# Mutating a minibinder against a betaproteobacterial thioesterase domain

The surface covered by this binder has three parts: the exposed edge of a β-strand, a neighbouring helix, and a pair of arginine-bearing loops. It belongs to a thioesterase domain-containing protein from unclassified Betaproteobacteria.

Target sequence: MQLKPLPGAQEFSWPIRVYYQHTDAGGMVFHGKYLDFMEAARAEMLQSLGFDLGEMMRRDRVIFVVHTLQITYHKPALLNDLLAVTARTVEVRRARLVMEQQVRRDEEILVSAGLTLACLQGETRQPIAVPRALATKLQEQT

Starting binder, 64 residues: MKRIKIVLSVDSEEDMYEALDDFSDFINKFNIVVTFELTSPPDDYTIEEFKKLLEEVEDDDEDN

Here is the predicted structure of the unmutated complex.
């Protein structure tokens, strides 16, 4: 599936500064670290919509995990870059969220990704439906 | 510019991180644009078991 913007979708963006801890000896961000950046952006997107992941885990006993990932590394992010990490909901399924994310430096897309997140019961790790209030809010963003 | 695509099924989300990092030196050395397509189950499931469970939750309305 090719990544593309969806008409009418809102695009959340979160700033991240690249520090030494994110980079190899050559000053380039480790490939896996981009997953952490994208996870932070998703968490902040949910927070901006009024959803606290900690409360969802403790009260609703729900967690989200990455099930599928398509990620393209076009160009590396470098030490001291100020990145804009985006998050956009593509589709809300009953037990899955389909999302697109980009890591940008100014207008340049460094990394692009499509993800499917699975909604799990936190104790059993079995798939369960995305909480209704959250699903409704995310669907309004598509 | 060189482009490659790597398609992997891994055993866990942690293995996704490892797969992405394991190719970093090669990719950076040769200035390659790489696309990964990764699939992972939660711990304690095989991918096949997990896909079936996901389908069961999502296919309740389509059961004939």
């Amino acid at each position: 599936m090719q990544l593309k913007p969806l008409p009418g979708a809102q695009e959340f963006s979160w700033p991240i500064r690249v520090y030494y801890q994110h980079t190899d000896a050559g000053g380039m961000v480790f490939h896996g670290k981009y997953l952490d950046f994208m996870e932070a952006a998703r968490a902040e997107m949910l927070q901006s919509l009024g959803f606290d992941l900690g409360e969802m885990m403790r009260r609703d006993r729900v967690i989200f995990v990455v099930h599928t990932l398509q990620i393209t590394y076009h160009k590396p992010a470098l030490l001291n870059d100020l990145l804009a990490v985006t998050a956009r909901t593509v589709e809300v399924r009953r037990a899955r969220l389909v999302m697109e994310q980009q890591v940008r430096r100014d207008e340049e897309i460094l990394v692009s990704a499509g993800l499917t997140l699975a909604c799990l019961q936190g104790e059993t790790r079995q798939p369960i439906a995305v909480p209704r209030a959250l699903a409704t809010k995310l669907q309004e963003q598509t | 510019m060189k482009r490659i695509k790597i398609v992997l099924s891994v055993d866990s989300e942690e293995d996704m991180y490892e797969a992405l990092d394991d190719f970093s030196d090669f990719i950076n050395k040769f200035n390659i644009v790489v696309t990964f397509e990764l699939t992972s189950p939660p711990d304690d499931y095989t991918i096949e078991e997990f896909k079936k469970l996901l389908e069961e939750v999502e296919d309740d309305d389509e059961d004939n």

The binder's second strand paired with the target's edge from His67 to Tyr73. Its first helix lay against the target helix carrying His31, and its second helix reached the loops around target Arg94 and Pro127. All structures and changes in binding described here were computed, and none was measured. Each trial mutated the best design so far, called the reference, and was compared with it.

## Trial 1: T35S/E58D

T35S/E58D gave a much poorer predicted binder than the start. Yet Ser35, on the binder's strand, kept the hydrogen bond to target Thr72, and Asp58, on its second helix, formed salt bridges with target Arg93 and Arg96. Binder Val34 lost its packing against target Tyr73, but the contacts did not explain so large a drop.

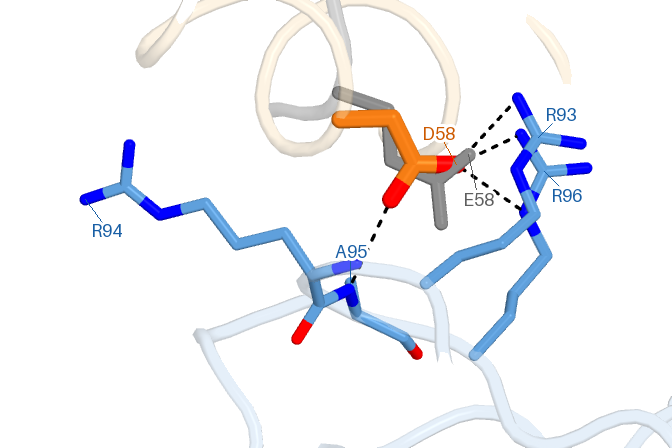
E58D beside target Arg93 to Arg96, with the old side chain gray, the new one orange and the target's residues blue. The close-ups each come from a single predicted structure, whose polar contacts are dashed; only those that persist from model to model count as bonds in the text.

## Trial 2: S24H/S40A

S24H/S40A was predicted to be advantageous. On the binder's first helix, Ser24 had only rested against target His31. The larger histidine hydrogen-bonded to target Asp24 and His31 and also lay against Phe30. Binder Ala40 preserved the strand's backbone bonding to target His67. The richer contacts suggested that position 24 supplied the gain, although neither mutation was tested alone. This design became the reference.

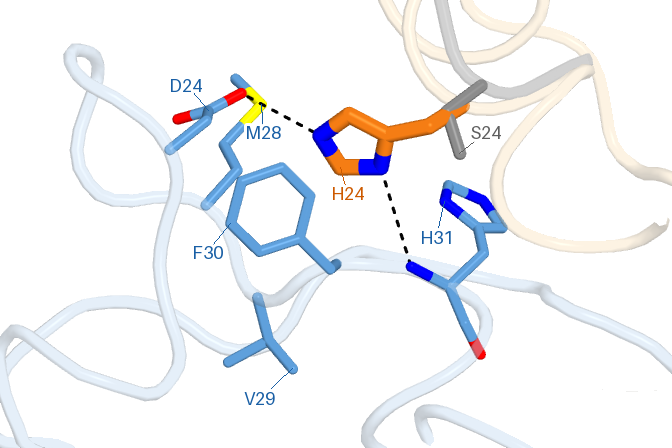
S24H with target Asp24, Phe30 and His31.

## Trial 3: E13Y/V34Y

With E13Y/V34Y, predicted binding was weaker. Tyr13, on the binder's first helix, reached target Leu35 but gave up the glutamate's hydrogen bond to the Val66 backbone. Binder Tyr34 stayed paired with target Tyr73 but lost valine's side-chain contact with it. Either loss may have mattered.

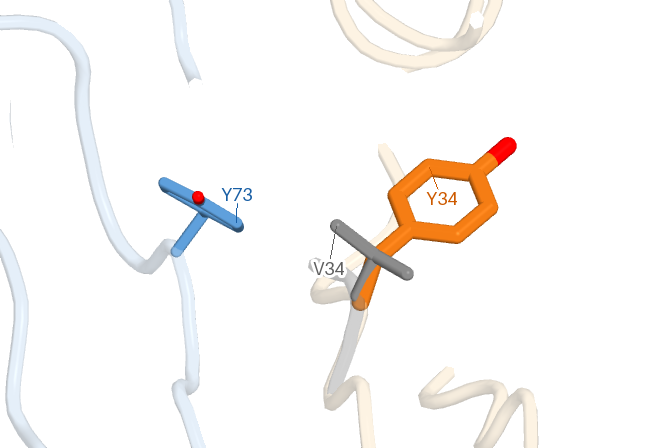
V34Y next to target Tyr73.

## Trial 4: L20K/E58A

The predicted effect of L20K/E58A was strongly negative. Leu20, on the binder's first helix, had nestled among target His31, Gly32, Leu35 and Tyr73. Lysine kept most of that contact but brought a charge into a largely nonpolar site, a likely penalty. Binder Ala58 lost the salt bridges to target Arg93 and Arg96, and binder Tyr17 lost its hydrogen bond to target Asp36.

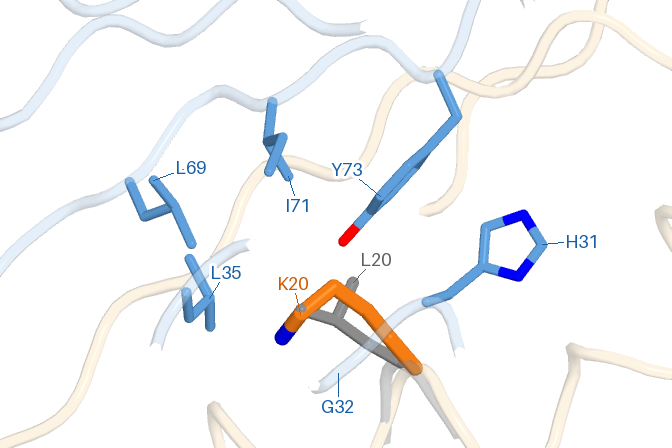
L20K among target His31, Gly32, Leu35 and Tyr73.

## Trial 5: Y17I/H24N

Y17I/H24N made the design less likely to bind, by the model. On the binder's first helix, Ile17 still covered target Gly32 and Leu35 but had no hydroxyl to offer Asp36. Binder Asn24 retained histidine's hydrogen bonds without its packing against target His31. Both smaller side chains may have contributed.

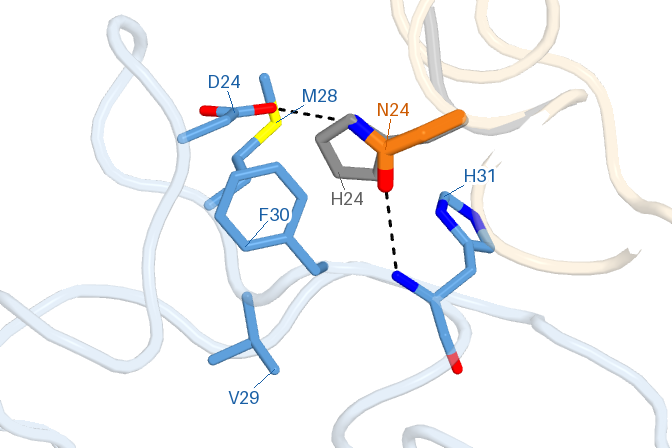
H24N with target Asp24, Phe30 and His31.

## Trial 6: Y17S/F36T

Y17S/F36T was predicted to be severely damaging. Binder Ser17 hydrogen-bonded to the backbone of target Gly32 but abandoned Leu35 and Asp36. Binder Thr36 maintained strand pairing but lost phenylalanine's packing against target Ile71 and Tyr73. Hydrogen bonds to the backbone apparently could not make up for the missing aromatic rings.

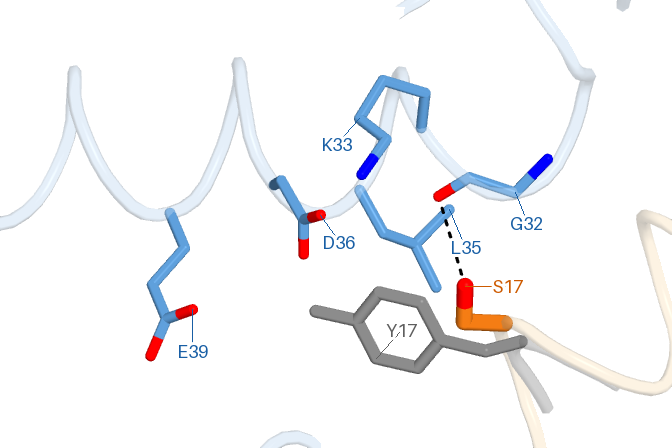
Y17S facing target Gly32, Leu35 and Asp36.

## Trial 7: L38K/P41K

Predicted binding was far weaker with L38K/P41K. Lys38, on the binder's strand, kept the backbone bond to target Leu69 but lost leucine's nonpolar contact with it. In the following loop, binder Pro41 had only grazed target His67, and lysine found no lasting partner. Binder Pro42 also parted from target Leu120. Lost packing and an altered loop were both plausible causes.

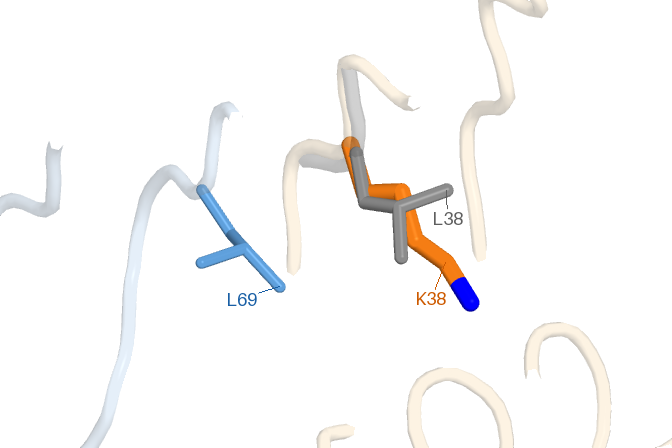
L38K opposite target Leu69.

## Trial 8: V34P/L53A

V34P/L53A produced a better predicted binder. Like valine, binder Pro34 lay against target Tyr73 and bonded to its backbone, which proline can do through its carbonyl. Ala53, on the binder's second helix, still touched target Pro127. These nearly unchanged contacts did not explain the gain, though proline may have stiffened the strand's end in a suitable shape. Both mutations were carried into the new reference.

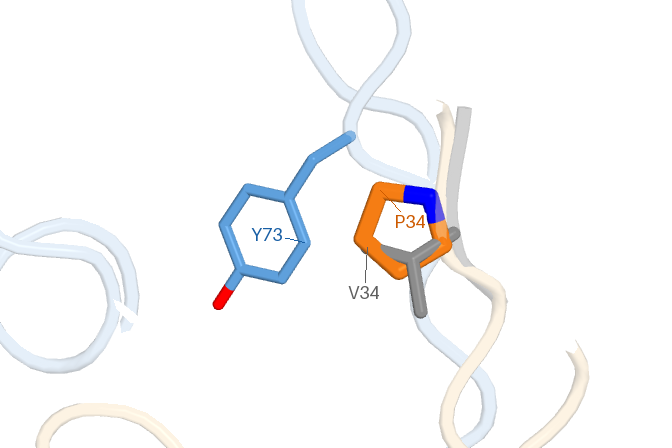
V34P next to target Tyr73.

## Trial 9: Y17K/Y45M

For Y17K/Y45M, the predicted effect was negative. Binder Lys17 still lay on target Gly32 and Leu35, and replaced tyrosine's packing and hydrogen bond at Asp36 with a salt bridge. In the binder's loop, Tyr45 had rested on target Arg125 and bonded to its backbone, whereas methionine only brushed it. The new charge pair seemingly did not repay these losses.

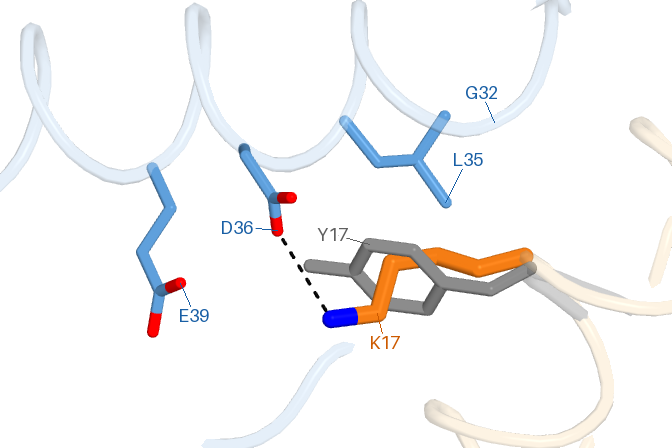
Y17K facing target Gly32, Leu35, Asp36 and Glu39.

## Trial 10: L20I/N28K

L20I/N28K was predicted to be tolerated. Binder Ile20 touched the same target residues as leucine, consistent with a site suited to aliphatic side chains. Further along the helix, binder Lys28 stayed against target Met28 and added a salt bridge to target Asp24. With no net gain, the reference stood.

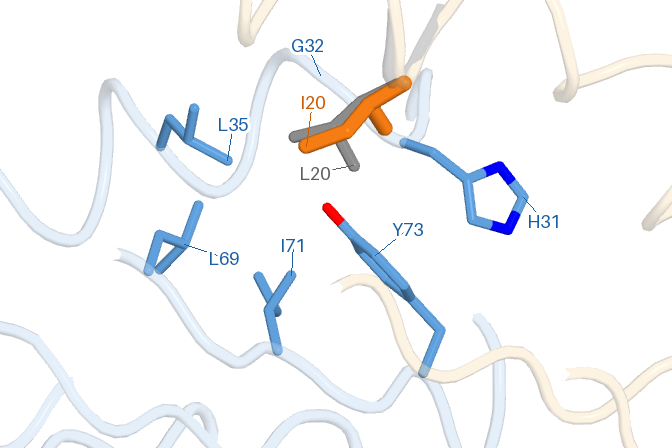
L20I among target His31, Gly32, Leu35 and Tyr73.

## Trial 11: D43E/E58N

D43E/E58N left predicted binding about the same. Glu43, in the binder's loop, lost aspartate's salt bridge to target Arg125, and binder Asn58 lost those to target Arg93 and Arg96. These pairs probably contributed little, as is common where water competes for charged groups.

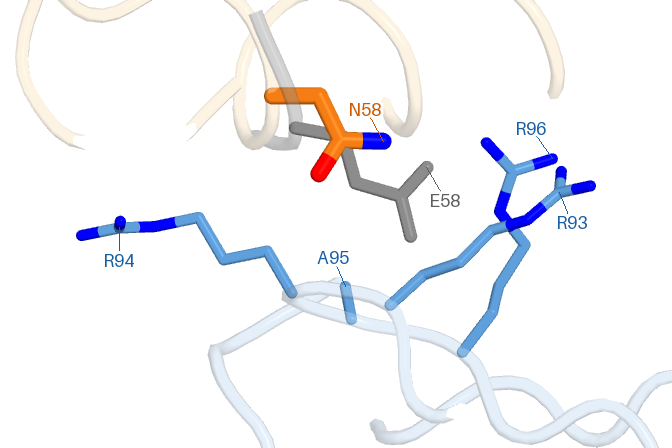
E58N beside target Arg93 to Arg96.

## Trial 12: M16Q/Y17K

The M16Q/Y17K design was a poorer predicted binder. Met16, on the binder's first helix, had sat against target Val66 and Leu69, but polar glutamine made only glancing contact. Binder Lys17 again paired with target Asp36. Y17K was common to this decline and that of trial 9, which cast suspicion on it without isolating it.

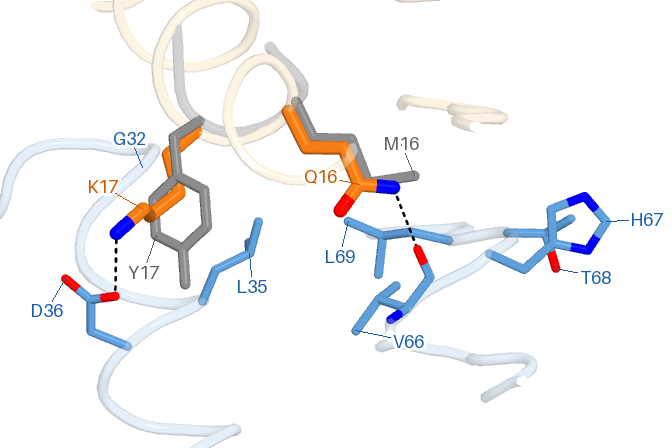
Y17K and M16Q with target Leu35, Asp36, Val66 and Leu69.

## Trial 13: D43A/N64K

The predicted effect of D43A/N64K was neutral. Binder Ala43 gave up the salt bridge to target Arg125, again suggesting that it was dispensable. At the binder's C-terminus, Asn64 had scarcely reached target Arg94, so little was lost when lysine made no stable contact.

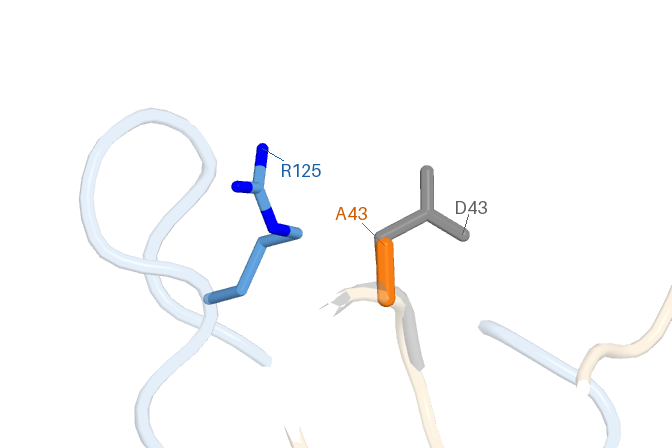
D43A near target Arg125.

## Trial 14: L20D/E58K

By the model, L20D/E58K was far less likely to bind. Binder Asp20 hydrogen-bonded to target Tyr73 but lost contact with Gly32 and Leu35. Binder Lys58 forfeited the salt bridges and put a positive charge near the target's arginines. Since those bridges had seemed expendable in trial 11, burying a charge at position 20 was the likelier cause, here and in trial 4.

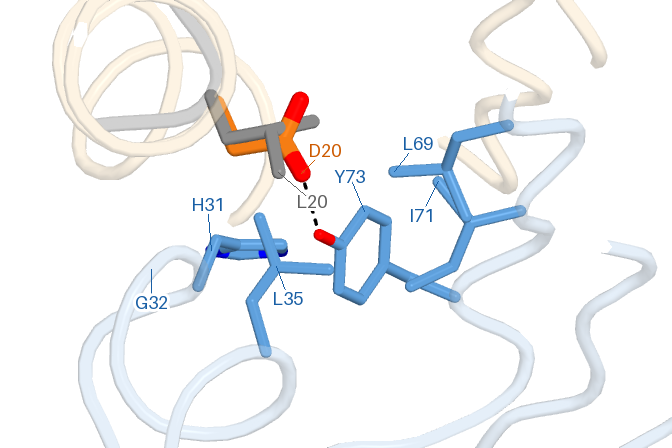
L20D among target His31, Gly32, Leu35 and Tyr73.

## Trial 15: N28K/E58N

N28K/E58N was about as good a predicted binder as the reference. Binder Lys28 again gained a salt bridge to target Asp24. Binder Asn58 lost its arginine partners but kept a hydrogen bond to the backbone of target Ala95. Once more, peripheral charge pairs appeared to matter little.

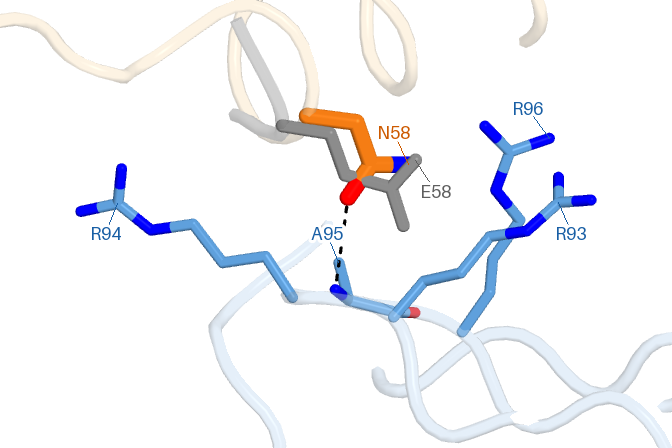
E58N with target Arg93, Ala95 and Arg96.

## Trial 16: D21N/H24Q

Predicted binding was essentially unchanged by D21N/H24Q. Asn21, on the binder's first helix, bonded to the backbone of target His31 and Gly32 as aspartate had. Binder Gln24 lost the bond to target Asp24 but bonded to the backbone of Val29 and His31 and stayed against Phe30 and His31. Glutamine thus seemed to reproduce histidine's mix of reach and polarity.

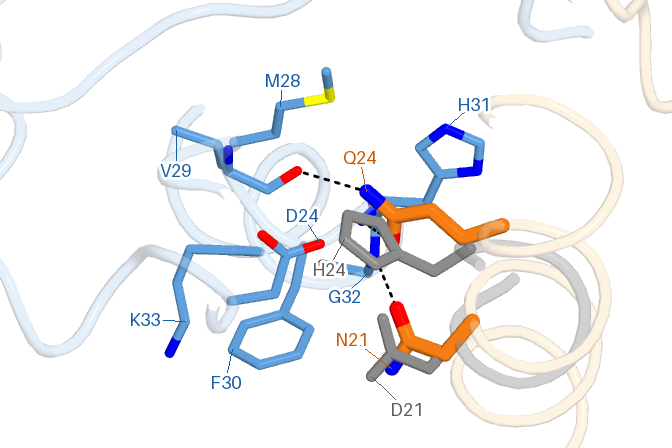
H24Q and D21N with target Val29, Phe30, His31 and Gly32.

## Trial 17: H24I/A53Y

H24I/A53Y was predicted to be damaging. Binder Ile24 touched only target His31, losing Phe30 and all of histidine's hydrogen bonds. Binder Tyr53 rested on target Pro127 as alanine had. The contacts pointed to position 24, although added bulk at position 53 could also have played a part.

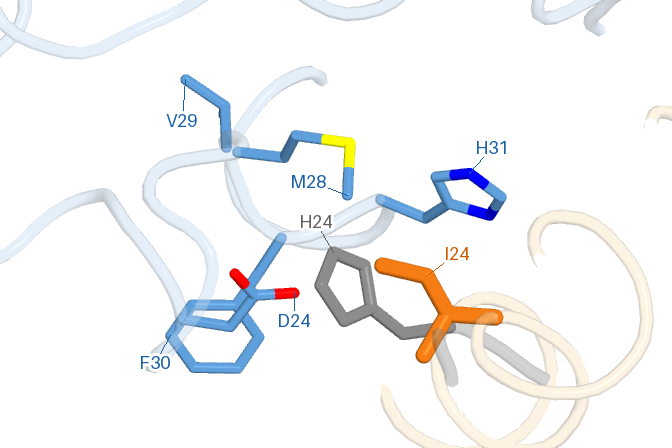
H24I with target Asp24, Phe30 and His31.

## Trial 18: F36W/V57E

With F36W/V57E, the design was about as likely to bind, by the model. Binder Trp36 preserved the aromatic packing against target Ile71 and Tyr73. On the binder's second helix, Val57 had lain against target Arg94, Ala95 and Pro127. Glutamate formed a salt bridge with that arginine and touched target Pro127 and Ile128, apparently an even exchange.

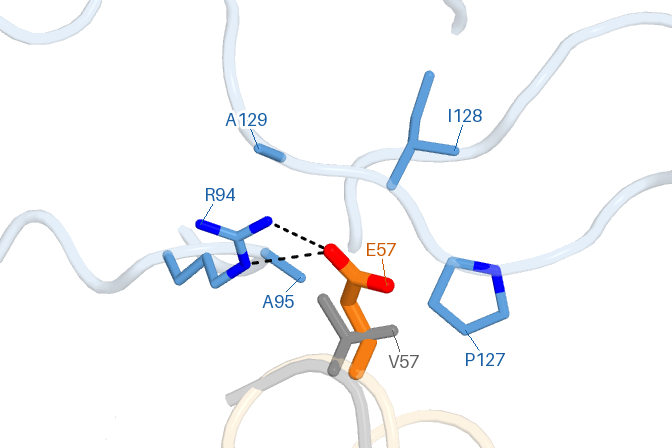
V57E among target Arg94, Ala95, Pro127 and Ile128.

## Trial 19: F50S/D60Q

F50S/D60Q weakened predicted binding. Phe50, on the binder's second helix, had covered target His67, Ala118, Leu120 and Pro127, while serine hardly reached His67. Binder Tyr45 also lost its hold on target Arg125. Binder Asp60 had only skimmed target Arg94, and glutamine made no lasting contact, so the missing ring was the more probable cause.

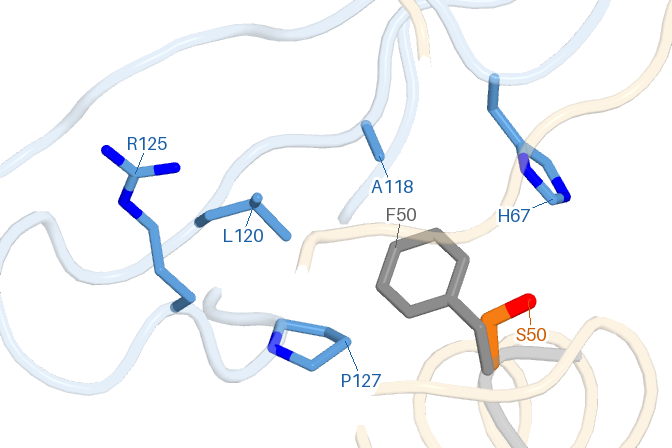
F50S facing target His67, Ala118, Leu120 and Pro127.

## The final design

The best design was the reference from trial 8, carrying S24H/V34P/S40A/L53A. It was a much better predicted binder than the start, and its interface was modelled with confidence.

Final sequence: MKRIKIVLSVDSEEDMYEALDDFHDFINKFNIVPTFELTAPPDDYTIEEFKKALEEVEDDDEDN

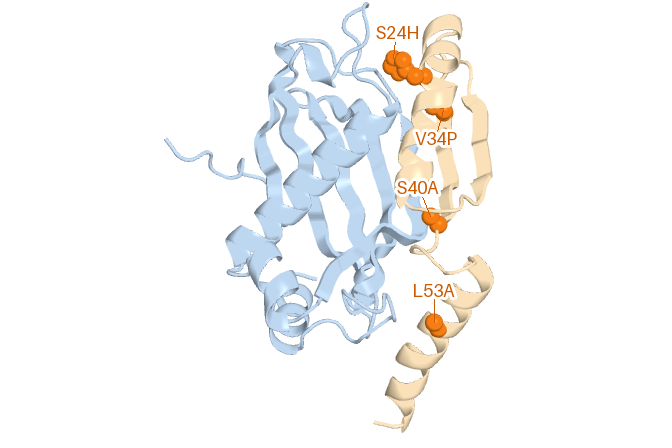
The whole final complex, with the target pale blue, the binder pale orange and the side chains that differ from the start as orange spheres.

## What this target wants from a binder

The predictions favored a strand paired with the target's His67 to Tyr73 edge and supported by nonpolar packing. Because mutations came in pairs, preferences at single positions remain inferences. On the binder's strand, these were an aromatic ring at 36, leucine at 38 and proline at 34, the last introduced alongside alanine at 53.

On the binder's first helix, the predictions favored methionine at 16, tyrosine at 17, and leucine or isoleucine at 20. Position 24 suited histidine or glutamine, which could both hydrogen-bond and pack around target Phe30 and His31. Across the strand, binder Phe50 and perhaps Tyr45 appeared to anchor the region around target Pro127.

Salt bridges from binder positions 28, 43 and 58 seemed optional. By the model, the changes to avoid were a charge at 20 or 38, small polar residues in place of the interface's aromatic rings, and a purely nonpolar side chain at 24.